# Side-chain requirements of a minibinder against a Rhizobiaceae cupin

A tryptophan on a helix near the C-terminus was the most distinctive residue of the site on the target, a cupin from Rhizobiaceae. It lay among hydrophobic side chains, with a histidine-bearing loop nearby and charged residues around the margins.

Target sequence: MASESQSIVLGPDGGRRYDMGAIQAVFKADGPETQGRFSISEWWVEARHEGPGAHKHDDNDEIFYVIEGAASILVGDAWHQMAKGSICVIPRGTMHDFRNASTSRMGLLNVFVGGPFEEMMPAIVDWYCDNPAKRLD

Starting binder sequence: SITEDELRALGNYQFWELLDKQSRIRKKAAGLSEEEKKKIEEENQREPKEYREFFKKELEEHRRRQ

A model of the two together, with the target as the first chain:
């Protein structure tokens, strides 16, 4: 029997938190809650720090929206400087990254289309505990 | 020779590729028989933990050679 979509209403402090040092994530919607259609998370990066590093997802599009501060976001082969309120849509198979070159904390809303991003989070936390995000020079 | 930053970038990219492959395998496994699941899992060459331990050694060796 197929599960029905759930309504999700969270306050600003709601969600599941993952601490990776200079990077923190807060998951607001997991794949099972959306019938596998998407995951929603926030990604926070301390001032003057790199982010996750350049990577791609072959089966999932991503959406980033700048909710706080300013972001530098790699899309394909070009870095884009994005003020608060900016958005980008990253088609599957497209190289991407983000980093905080500013002097204040940066926050991004992420929508991971087509699957449960949260399933990767335990491995991601362990990876960035071993390989912490570096400060930008 | 490769810099530490280049090595970190390469290792990080390979880590994300492994996660993507794992995610794809889990999706394919949905609705499959146990035998089919085992075959797909055997084709998954490395778990994230094993890659993390491998990369830690690679980075230590690179640093030692500096």
């Amino acid at each position: 029997m197929a599960s029905e979509s759930q309504s999700i209403v969270l306050g600003p402090d709601g969600g599941r938190r993952y601490d990776m040092g200079a990077i923190q994530a807060v998951f607001k919607a997991d794949g099972p809650e959306t019938q596998g259609r998407f995951s929603i998370s926030e990604w926070w990066v301390e001032a003057r720090h790199e982010g996750p590093g350049a990577h791609k997802h072959d089966d999932n599009d991503e959406i980033f929206y700048v909710i706080e501060g300013a972001a530098s976001i790699l899309v394909g082969d070009a870095w884009h400087q994005m003020a608060k309120g900016s958005i980008c849509v990253i088609p599957r198979g497209t190289m991407h990254d983000f980093r905080n070159a500013s002097t204040s904390r940066m926050g991004l809303l992420n929508v991971f289309v087509g699957g449960p991003f949260e399933e990767m989070m335990p491995a991601i936390v362990d990876w960035y505990c071993d390989n912490p995000a570096k400060r930008l020079d | 020779s490769i810099t530490e930053d280049e090595l970190r970038a390469l290792g990080n990219y390979q880590f994300w590729e492994l996660l993507d492959k794992q995610s794809r395998i889990r999706k394919k496994a949905a609705g499959l028989s146990e035998e089919e699941k085992k075959k797909i899992e055997e084709e998954n060459q490395r778990e994230p933990k094993e890659y993390r331990e491998f990369f830690k050694k690679e980075l230590e060796e690179h640093r030692r050679r500096q």

The 66-residue binder met this site with two helices. The first spanned the target's P52–D59 loop and its helical surface from F117 to W127, while the second lay along target A123, W127 and D130. All structures and binding effects described here were computed, and none was measured. A script chose the binder mutations, and each candidate was built on and compared with the current lead, initially the starting design.

## 1. E17I/L19V/D20N/R52H

Binder E17 formed a salt bridge with target K56, L19 rested on target M120 and I124, D20 hydrogen-bonded to target H57 and the D58 backbone, and R52 paired with target D126 and D130. The predicted effect of replacing them was strongly unfavorable for binding, and the lead was kept. No reliable pose emerged. The loss of polar pairings and hydrophobic bulk probably contributed, but no single mutation could be blamed.

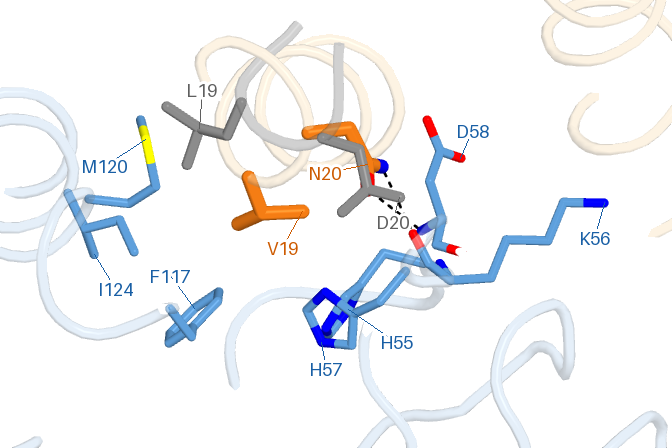
Binder L19V and D20N are shown near target H57, D58, M120 and I124, with old side chains gray, new ones orange and target residues blue. The close-ups each come from a single predicted structure, whose polar contacts are dashed; a bond that most other predictions lack is treated as absent in the text.

## 2. R26E

R26, on the binder's first helix, formed a salt bridge with target E119. The binder with R26E was expected to bind far less avidly than the current lead and was discarded. It could not be placed with confidence, plausibly because the charge reversal turned attraction to E119 into repulsion.

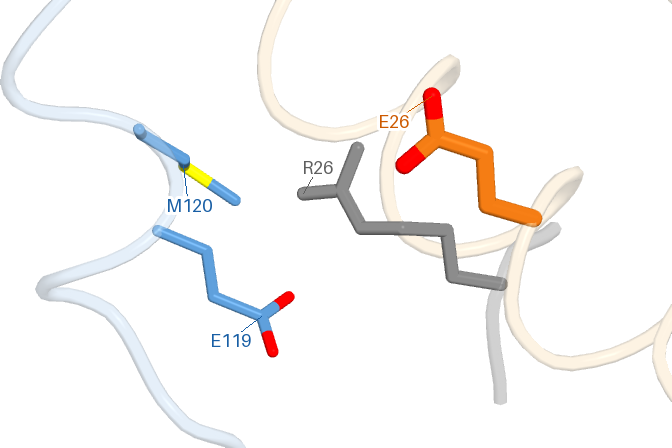
Binder R26E is shown beside target E119 and M120.

## 3. L32R

L32 sat in the loop between the binder's helices and had no steady contact with the target. L32R was predicted to be beneficial for binding, and this candidate became the current lead. The arginine made no steady contact either. Elsewhere, binder W16 gained packing and a backbone hydrogen bond with target P52, binder R26 settled against target E119, and binder N12 and W16 lost their hydrogen bonds to target Y128. A charged side chain may suit a loop better than leucine does, but any effect on the interface appeared indirect.

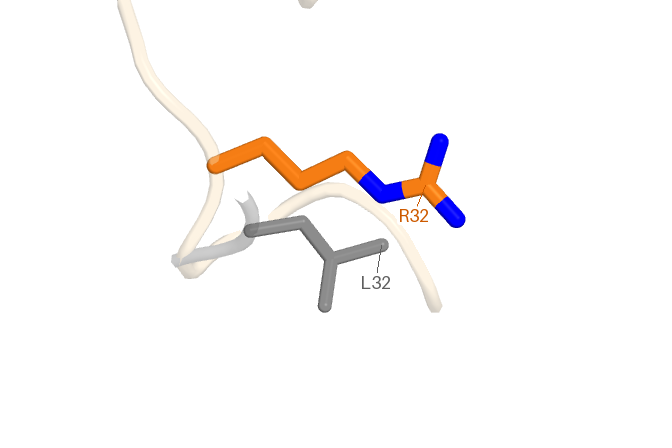
Binder L32R is shown with no target residue close enough to draw.

## 4. W16R

Binder W16 nestled among target P52, H55, H57, F117 and I124. When W16R was introduced, the modelled complex was much weaker, and the lead stood. There was no dependable pose to inspect. A flexible, charged arginine presumably could not replace a broad indole ring among these cyclic and nonpolar side chains.

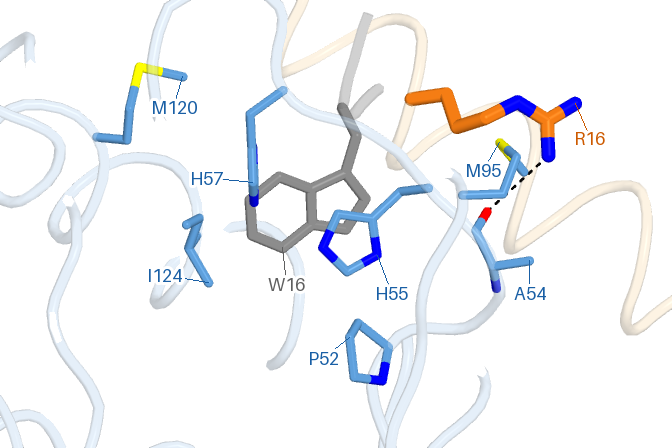
Binder W16R is shown among target P52, H55, H57 and I124.

## 5. E41R

E41, on the binder's second helix, had no lasting target contact. The calculation for E41R indicated impaired binding, so the mutation was dropped. The arginine also stayed off the target, and the only new contact was between binder R52 and target D130. The contacts did not explain the decline.

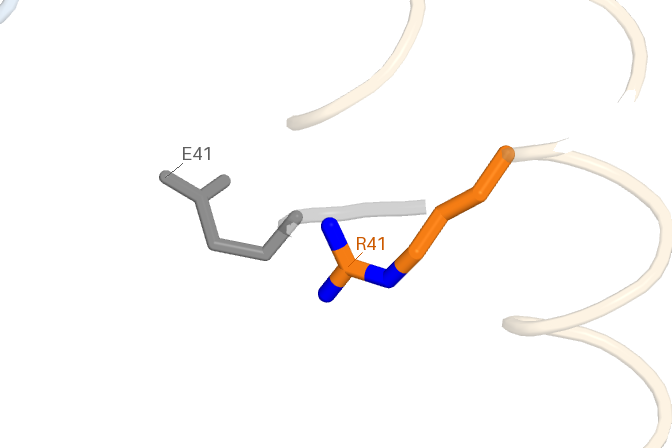
Binder E41R is shown with the old binder laid onto the new pose and no target residue near enough to draw.

## 6. N12Q/L19G/K27R/R52N

Binder N12 hydrogen-bonded to target W127 and the P52 backbone, L19 covered target M120 and I124, K27 grazed target G114, and R52 paired with target D130. With these mutations, the binder was predicted to be a far looser partner and was not retained. Q12 kept the backbone bond, R27 gained a salt bridge to target D59, and N52 hydrogen-bonded to target D126 and the A123 backbone, but G19 only brushed target M120. The new polar contacts apparently could not offset the losses, which may have included helix stability, since glycine favors a flexible backbone.

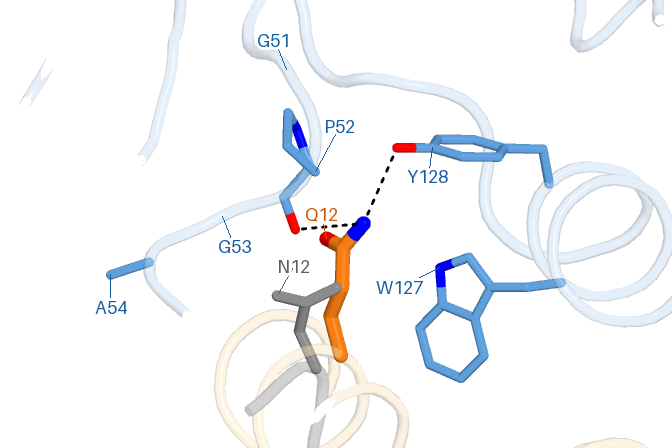
Binder N12Q is shown near target P52, W127 and Y128.

## 7. L19S/D20E/Y51N/R52Y

Binder L19 lay on target M120 and I124, D20 engaged target H57 and D58, and Y51 and R52 both leaned on target W127. The computed effect of this set was strongly unfavorable, leaving the lead unchanged. E20 preserved the aspartate's contacts, but S19 scarcely reached target M120 and N51 lost steady contact. Y52 stayed on target W127 without the salt bridge to target D130. Reduced hydrophobic coverage was a likely cause, although the mutations were not separated.

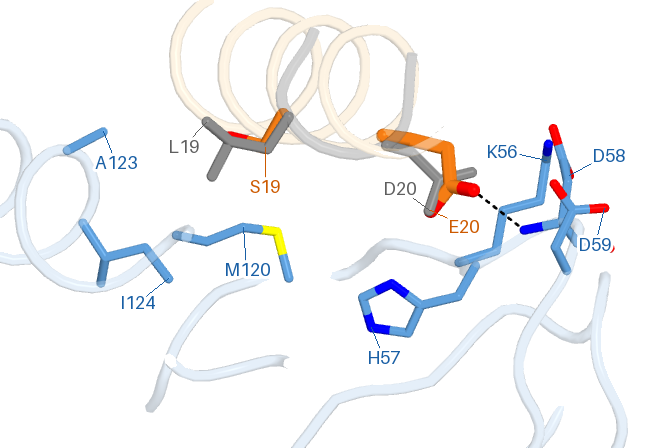
Binder D20E and L19S are shown near target H57, D58, M120 and I124.

## 8. R8Q

In the current lead, R8 on the first helix only skimmed target N131. The binder with R8Q was expected to bind about as avidly as the lead and was not adopted. Q8 hydrogen-bonded to target N131 and lay against target K134, while binder W16 lost its hydrogen bond to target P52. Small gains and losses may have cancelled, or this peripheral position may have mattered little.

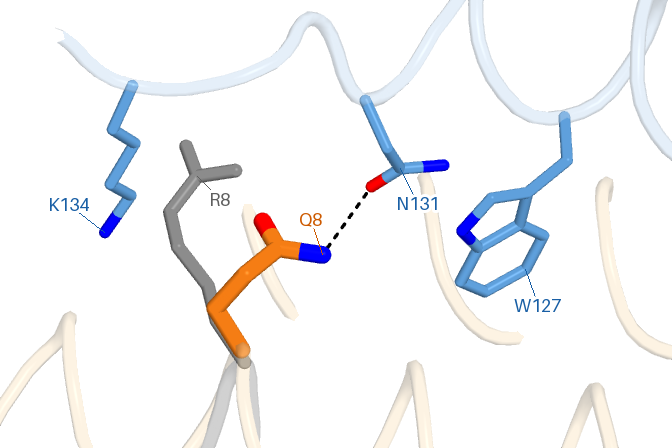
Binder R8Q is shown near target W127, N131 and K134.

## 9. R24H

Binder R24 formed a salt bridge with target D58 and rested against D59 in the same loop. R24H was predicted to be roughly neutral for binding, and the lead was retained. H24 hydrogen-bonded to target D59, while binder D20 lost its hydrogen bond to target H57. A polar contact seemed sufficient at this acidic edge, even without a full positive charge.

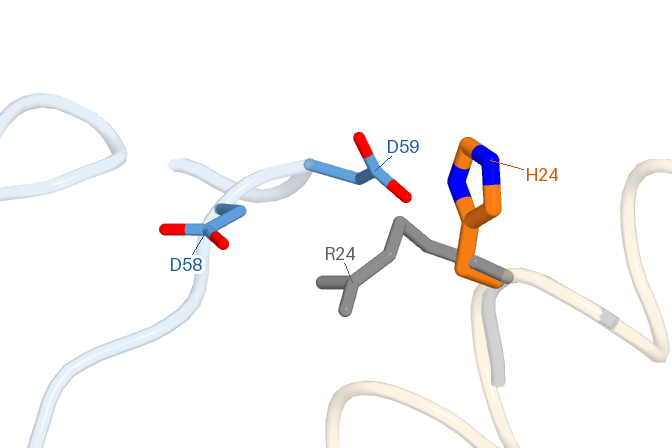
Binder R24H is shown beside target D58 and D59.

## 10. N12K/D20G/R52I/F55Q

Binder N12, R52 and F55 all touched target W127, while D20 engaged target H57 and D58. Once these mutations were introduced, the modelled complex was far weaker, and the candidate was set aside. K12 formed a salt bridge with target E50 and lay on target P52 and G53, but G20, I52 and Q55 made no steady contact. The new ion pair probably could not compensate for the combined losses around W127 and the target loop.

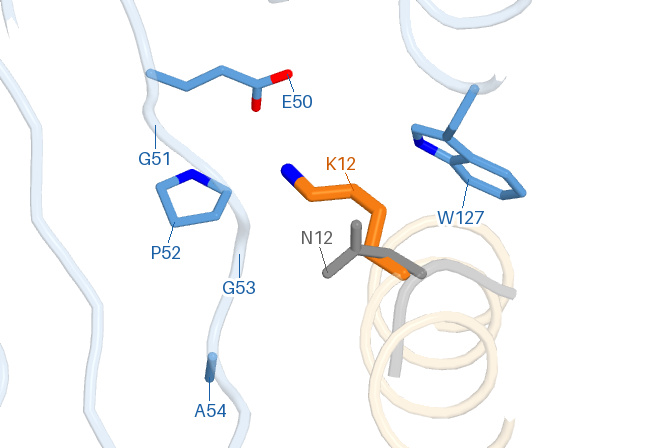
Binder N12K is shown near target E50, P52, G53 and W127.

## 11. L59A

L59, late in the binder's second helix, made only glancing contact with target N131. The prediction for L59A was greatly impaired binding, so leucine stayed. A59 had no steady contact, and packing was lost between binder R26, P48 and Y51 and target E119, A123 and W127, respectively. The leucine may have helped seat the helices, a role that its slight direct contact would not reveal.

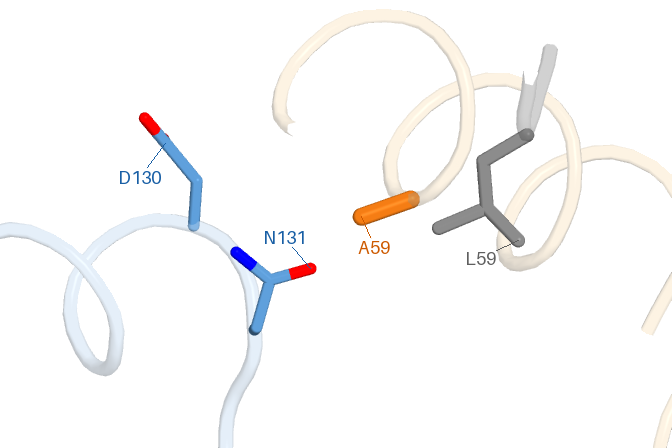
Binder L59A is shown near target D130 and N131, with the old binder laid onto the new pose.

## 12. E17P

Binder E17, midway along the first helix, paired with target K56 and sat near the like charge of target D58. With E17P, the binder was predicted to be a much looser partner and was rejected. No trustworthy pose was obtained. Proline lacks the backbone NH needed for helical hydrogen bonding, so besides removing the salt bridge it probably distorted the helix next to binder W16.

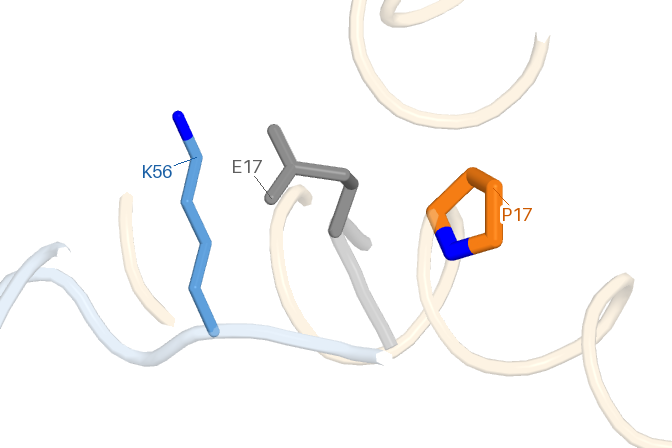
Binder E17P is shown beside target K56.

## 13. L19G/D20A/R52V/F55W

Binder L19 contacted target M120 and I124, D20 met target H57 and D58, and R52 and F55 lay against target W127. The predicted effect of the combination was highly unfavorable, and the lead remained. The binder's placement was uncertain. Shortening side chains on both helices probably removed useful contacts, and the effect of the larger ring at position 55 could not be isolated.

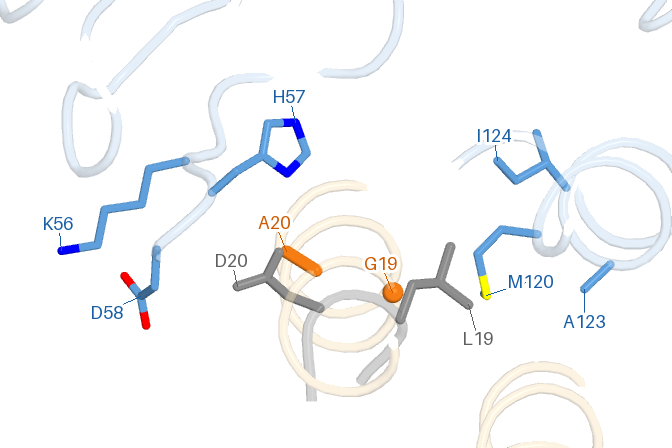
Binder D20A and L19G are shown near target H57, D58, M120 and I124.

## 14. Y13G/R24Q/Y51I/K56V

Binder Y13 rested on target H55 and M95, and Y51 on target W127, while binder R24 and K56 paired with target D58 and D130, respectively. This candidate was expected to bind far less avidly than the current lead and was not carried forward. It yielded no convincing pose. Loss of aromatic packing, loss of salt bridges and a glycine within a helix could each have contributed.

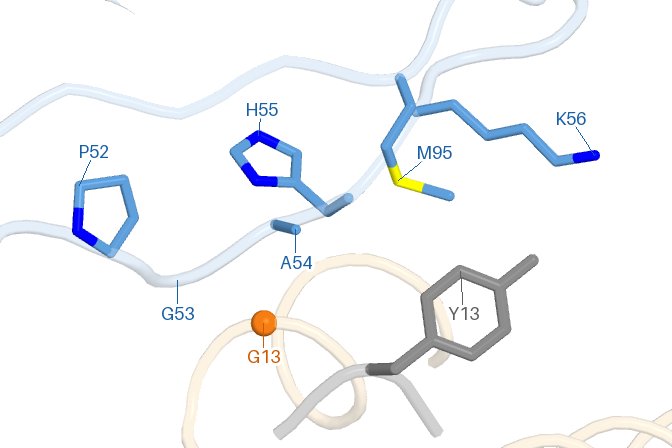
Binder Y13G is shown near target P52, H55 and M95.

## 15. L10Q/Y13F/W16Q/K27E

Binder L10 had no steady contact and K27 lightly touched target G114, whereas Y13 lay on target H55 and M95, and W16 reached from the target loop to F117 and I124. Together the mutations were predicted to be severely detrimental, and the lead was kept. No pose could be assigned reliably. Given the result for W16R, removal of the tryptophan was the likeliest cause, though the other changes may have added to it.

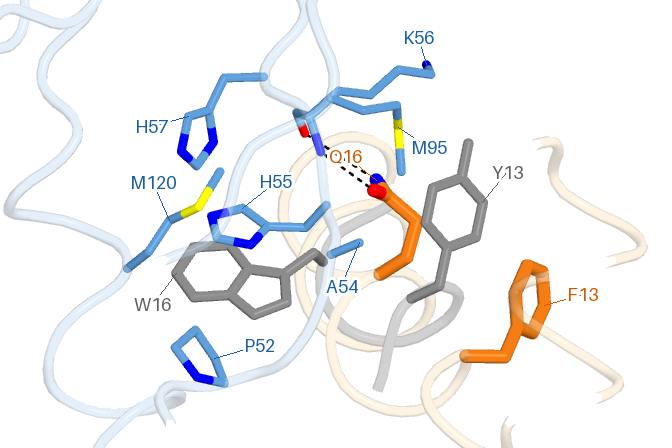
Binder W16Q and Y13F are shown among target P52, H55, H57 and M95.

## 16. F15I

Binder F15 covered A123, I124 and W127 on the target helix. When F15I was introduced, the computed complex was much weaker, so phenylalanine was retained. The binding geometry was left unresolved. Hydrophobicity alone seemed insufficient, perhaps because the shorter, branched isoleucine lacked the reach and flat face of the ring.

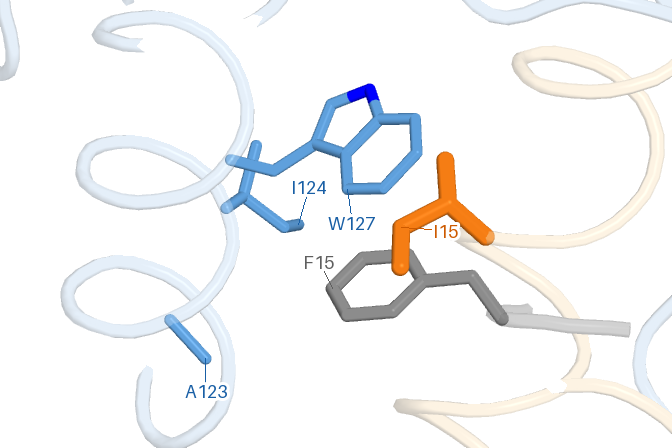
Binder F15I is shown against target A123, I124 and W127.

## 17. R52H

Binder R52 lay across target D126 and W127 and formed a salt bridge with target D130. The calculation for R52H indicated essentially unaltered binding, and the lead did not change. H52 contacted the same residues, with a hydrogen bond to D130 replacing the salt bridge. Histidine apparently supplied enough packing and polarity, which suggested that the decline in the first candidate arose mainly from its other mutations.

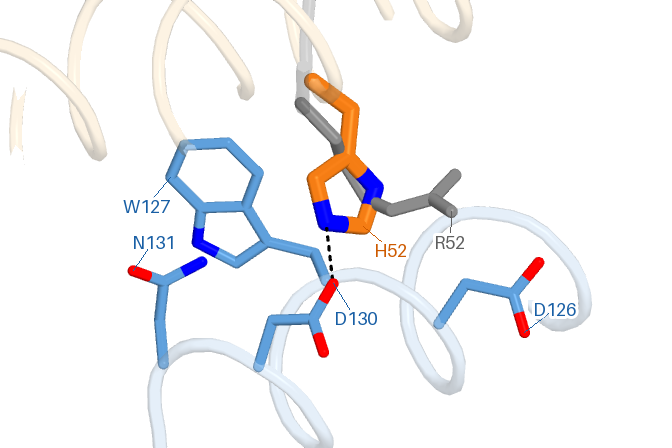
Binder R52H is shown near target D126, W127 and D130.

## 18. K28A/K38R/R46K/P48V

Binder K28, K38 and R46 had no steady target contacts, while P48, in the second helix, touched target A123. With these mutations, the binder was predicted to be a tighter partner and became the current lead. V48 kept the contact with A123, the other new residues stayed off the target, and binder K56 gained packing against target D130. Replacing proline and adding alanine may have steadied the helices, but no mutation could be credited individually.

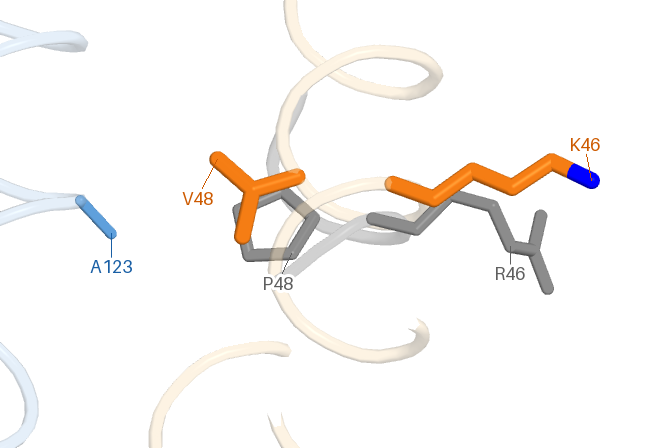
Binder P48V and R46K are shown with target A123.

## 19. D5N/N12H/F15A/R26W

Binder D5 and R26 formed salt bridges with target K134 and E119, respectively, N12 hydrogen-bonded to target P52 and W127, and F15 covered target A123, I124 and W127. The predicted effect was strongly unfavorable, and the lead stood. The binder adopted a different pose, with H12 on target M120, W26 on target A54 and L74, and neither N5 nor A15 in steady contact. Losing the central ring together with the flanking polar contacts probably removed the features that set the original orientation.

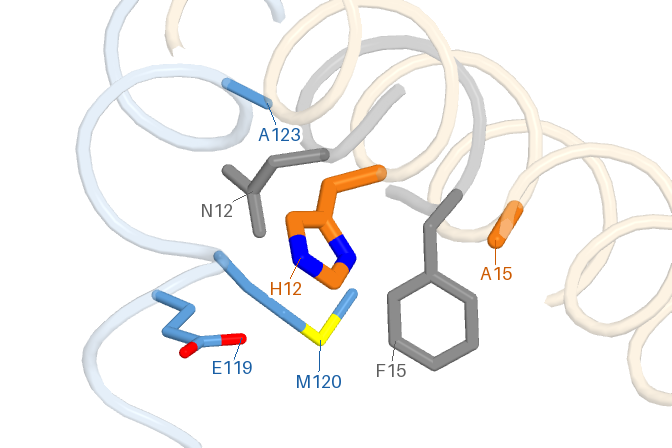
Binder N12H and F15A are shown near target E119, M120 and A123, with the old binder laid onto the new pose.

## The final design and the preferences of the site

The best design was candidate 18, which carried K28A/L32R/K38R/R46K/P48V relative to the start. It was predicted to bind far better than the starting design, and its interface was modelled with confidence.

Final binder sequence: SITEDELRALGNYQFWELLDKQSRIRKAAAGRSEEEKRKIEEENQKEVKEYREFFKKELEEHRRRQ

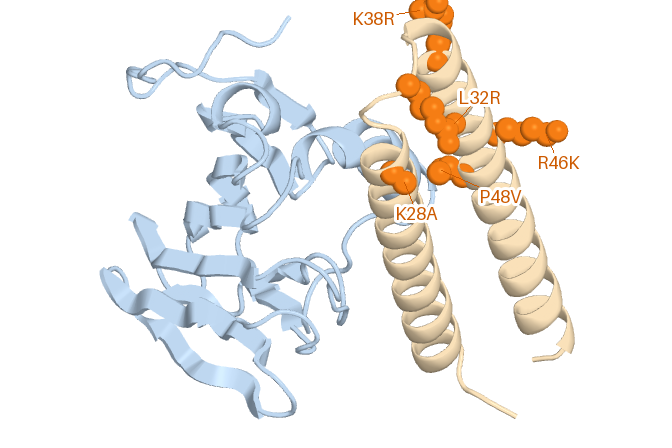
The whole final complex is shown with the target pale blue, the binder pale orange and the side chains that differ from the start as orange spheres.

The predictions favored an aromatic core on the binder's first helix, with W16 between the target's histidine-bearing loop and its F117 and I124, and F15 over target A123, I124 and W127. Single mutations supported both choices. Around this core, the favored design kept binder L19 on target M120 and I124, Y13 on target H55 and M95, and Y51 and F55 on target W127, with N12 and D20 hydrogen-bonding to the target loop. Evidence for these surrounding positions came only from combined mutations and was less certain.

At the margins, the predictions favored complementary charges, most clearly binder R26 opposite target E119. The final design also paired binder D5 with target K134, binder E17 with target K56, and binder K56 with target D130. Other polar side chains were tolerated at some binder positions, namely glutamine at 8 and histidine at 24 or 52. The predicted gains came from changes outside the core or at its edge that left the central packing in place.

The predictions thus favored keeping the binder's aromatic rings and the bulk of L19 and L59, while avoiding an acid opposite target E119, a proline in the middle of the first helix, and combinations that trade hydrophobic coverage for additional polar contacts.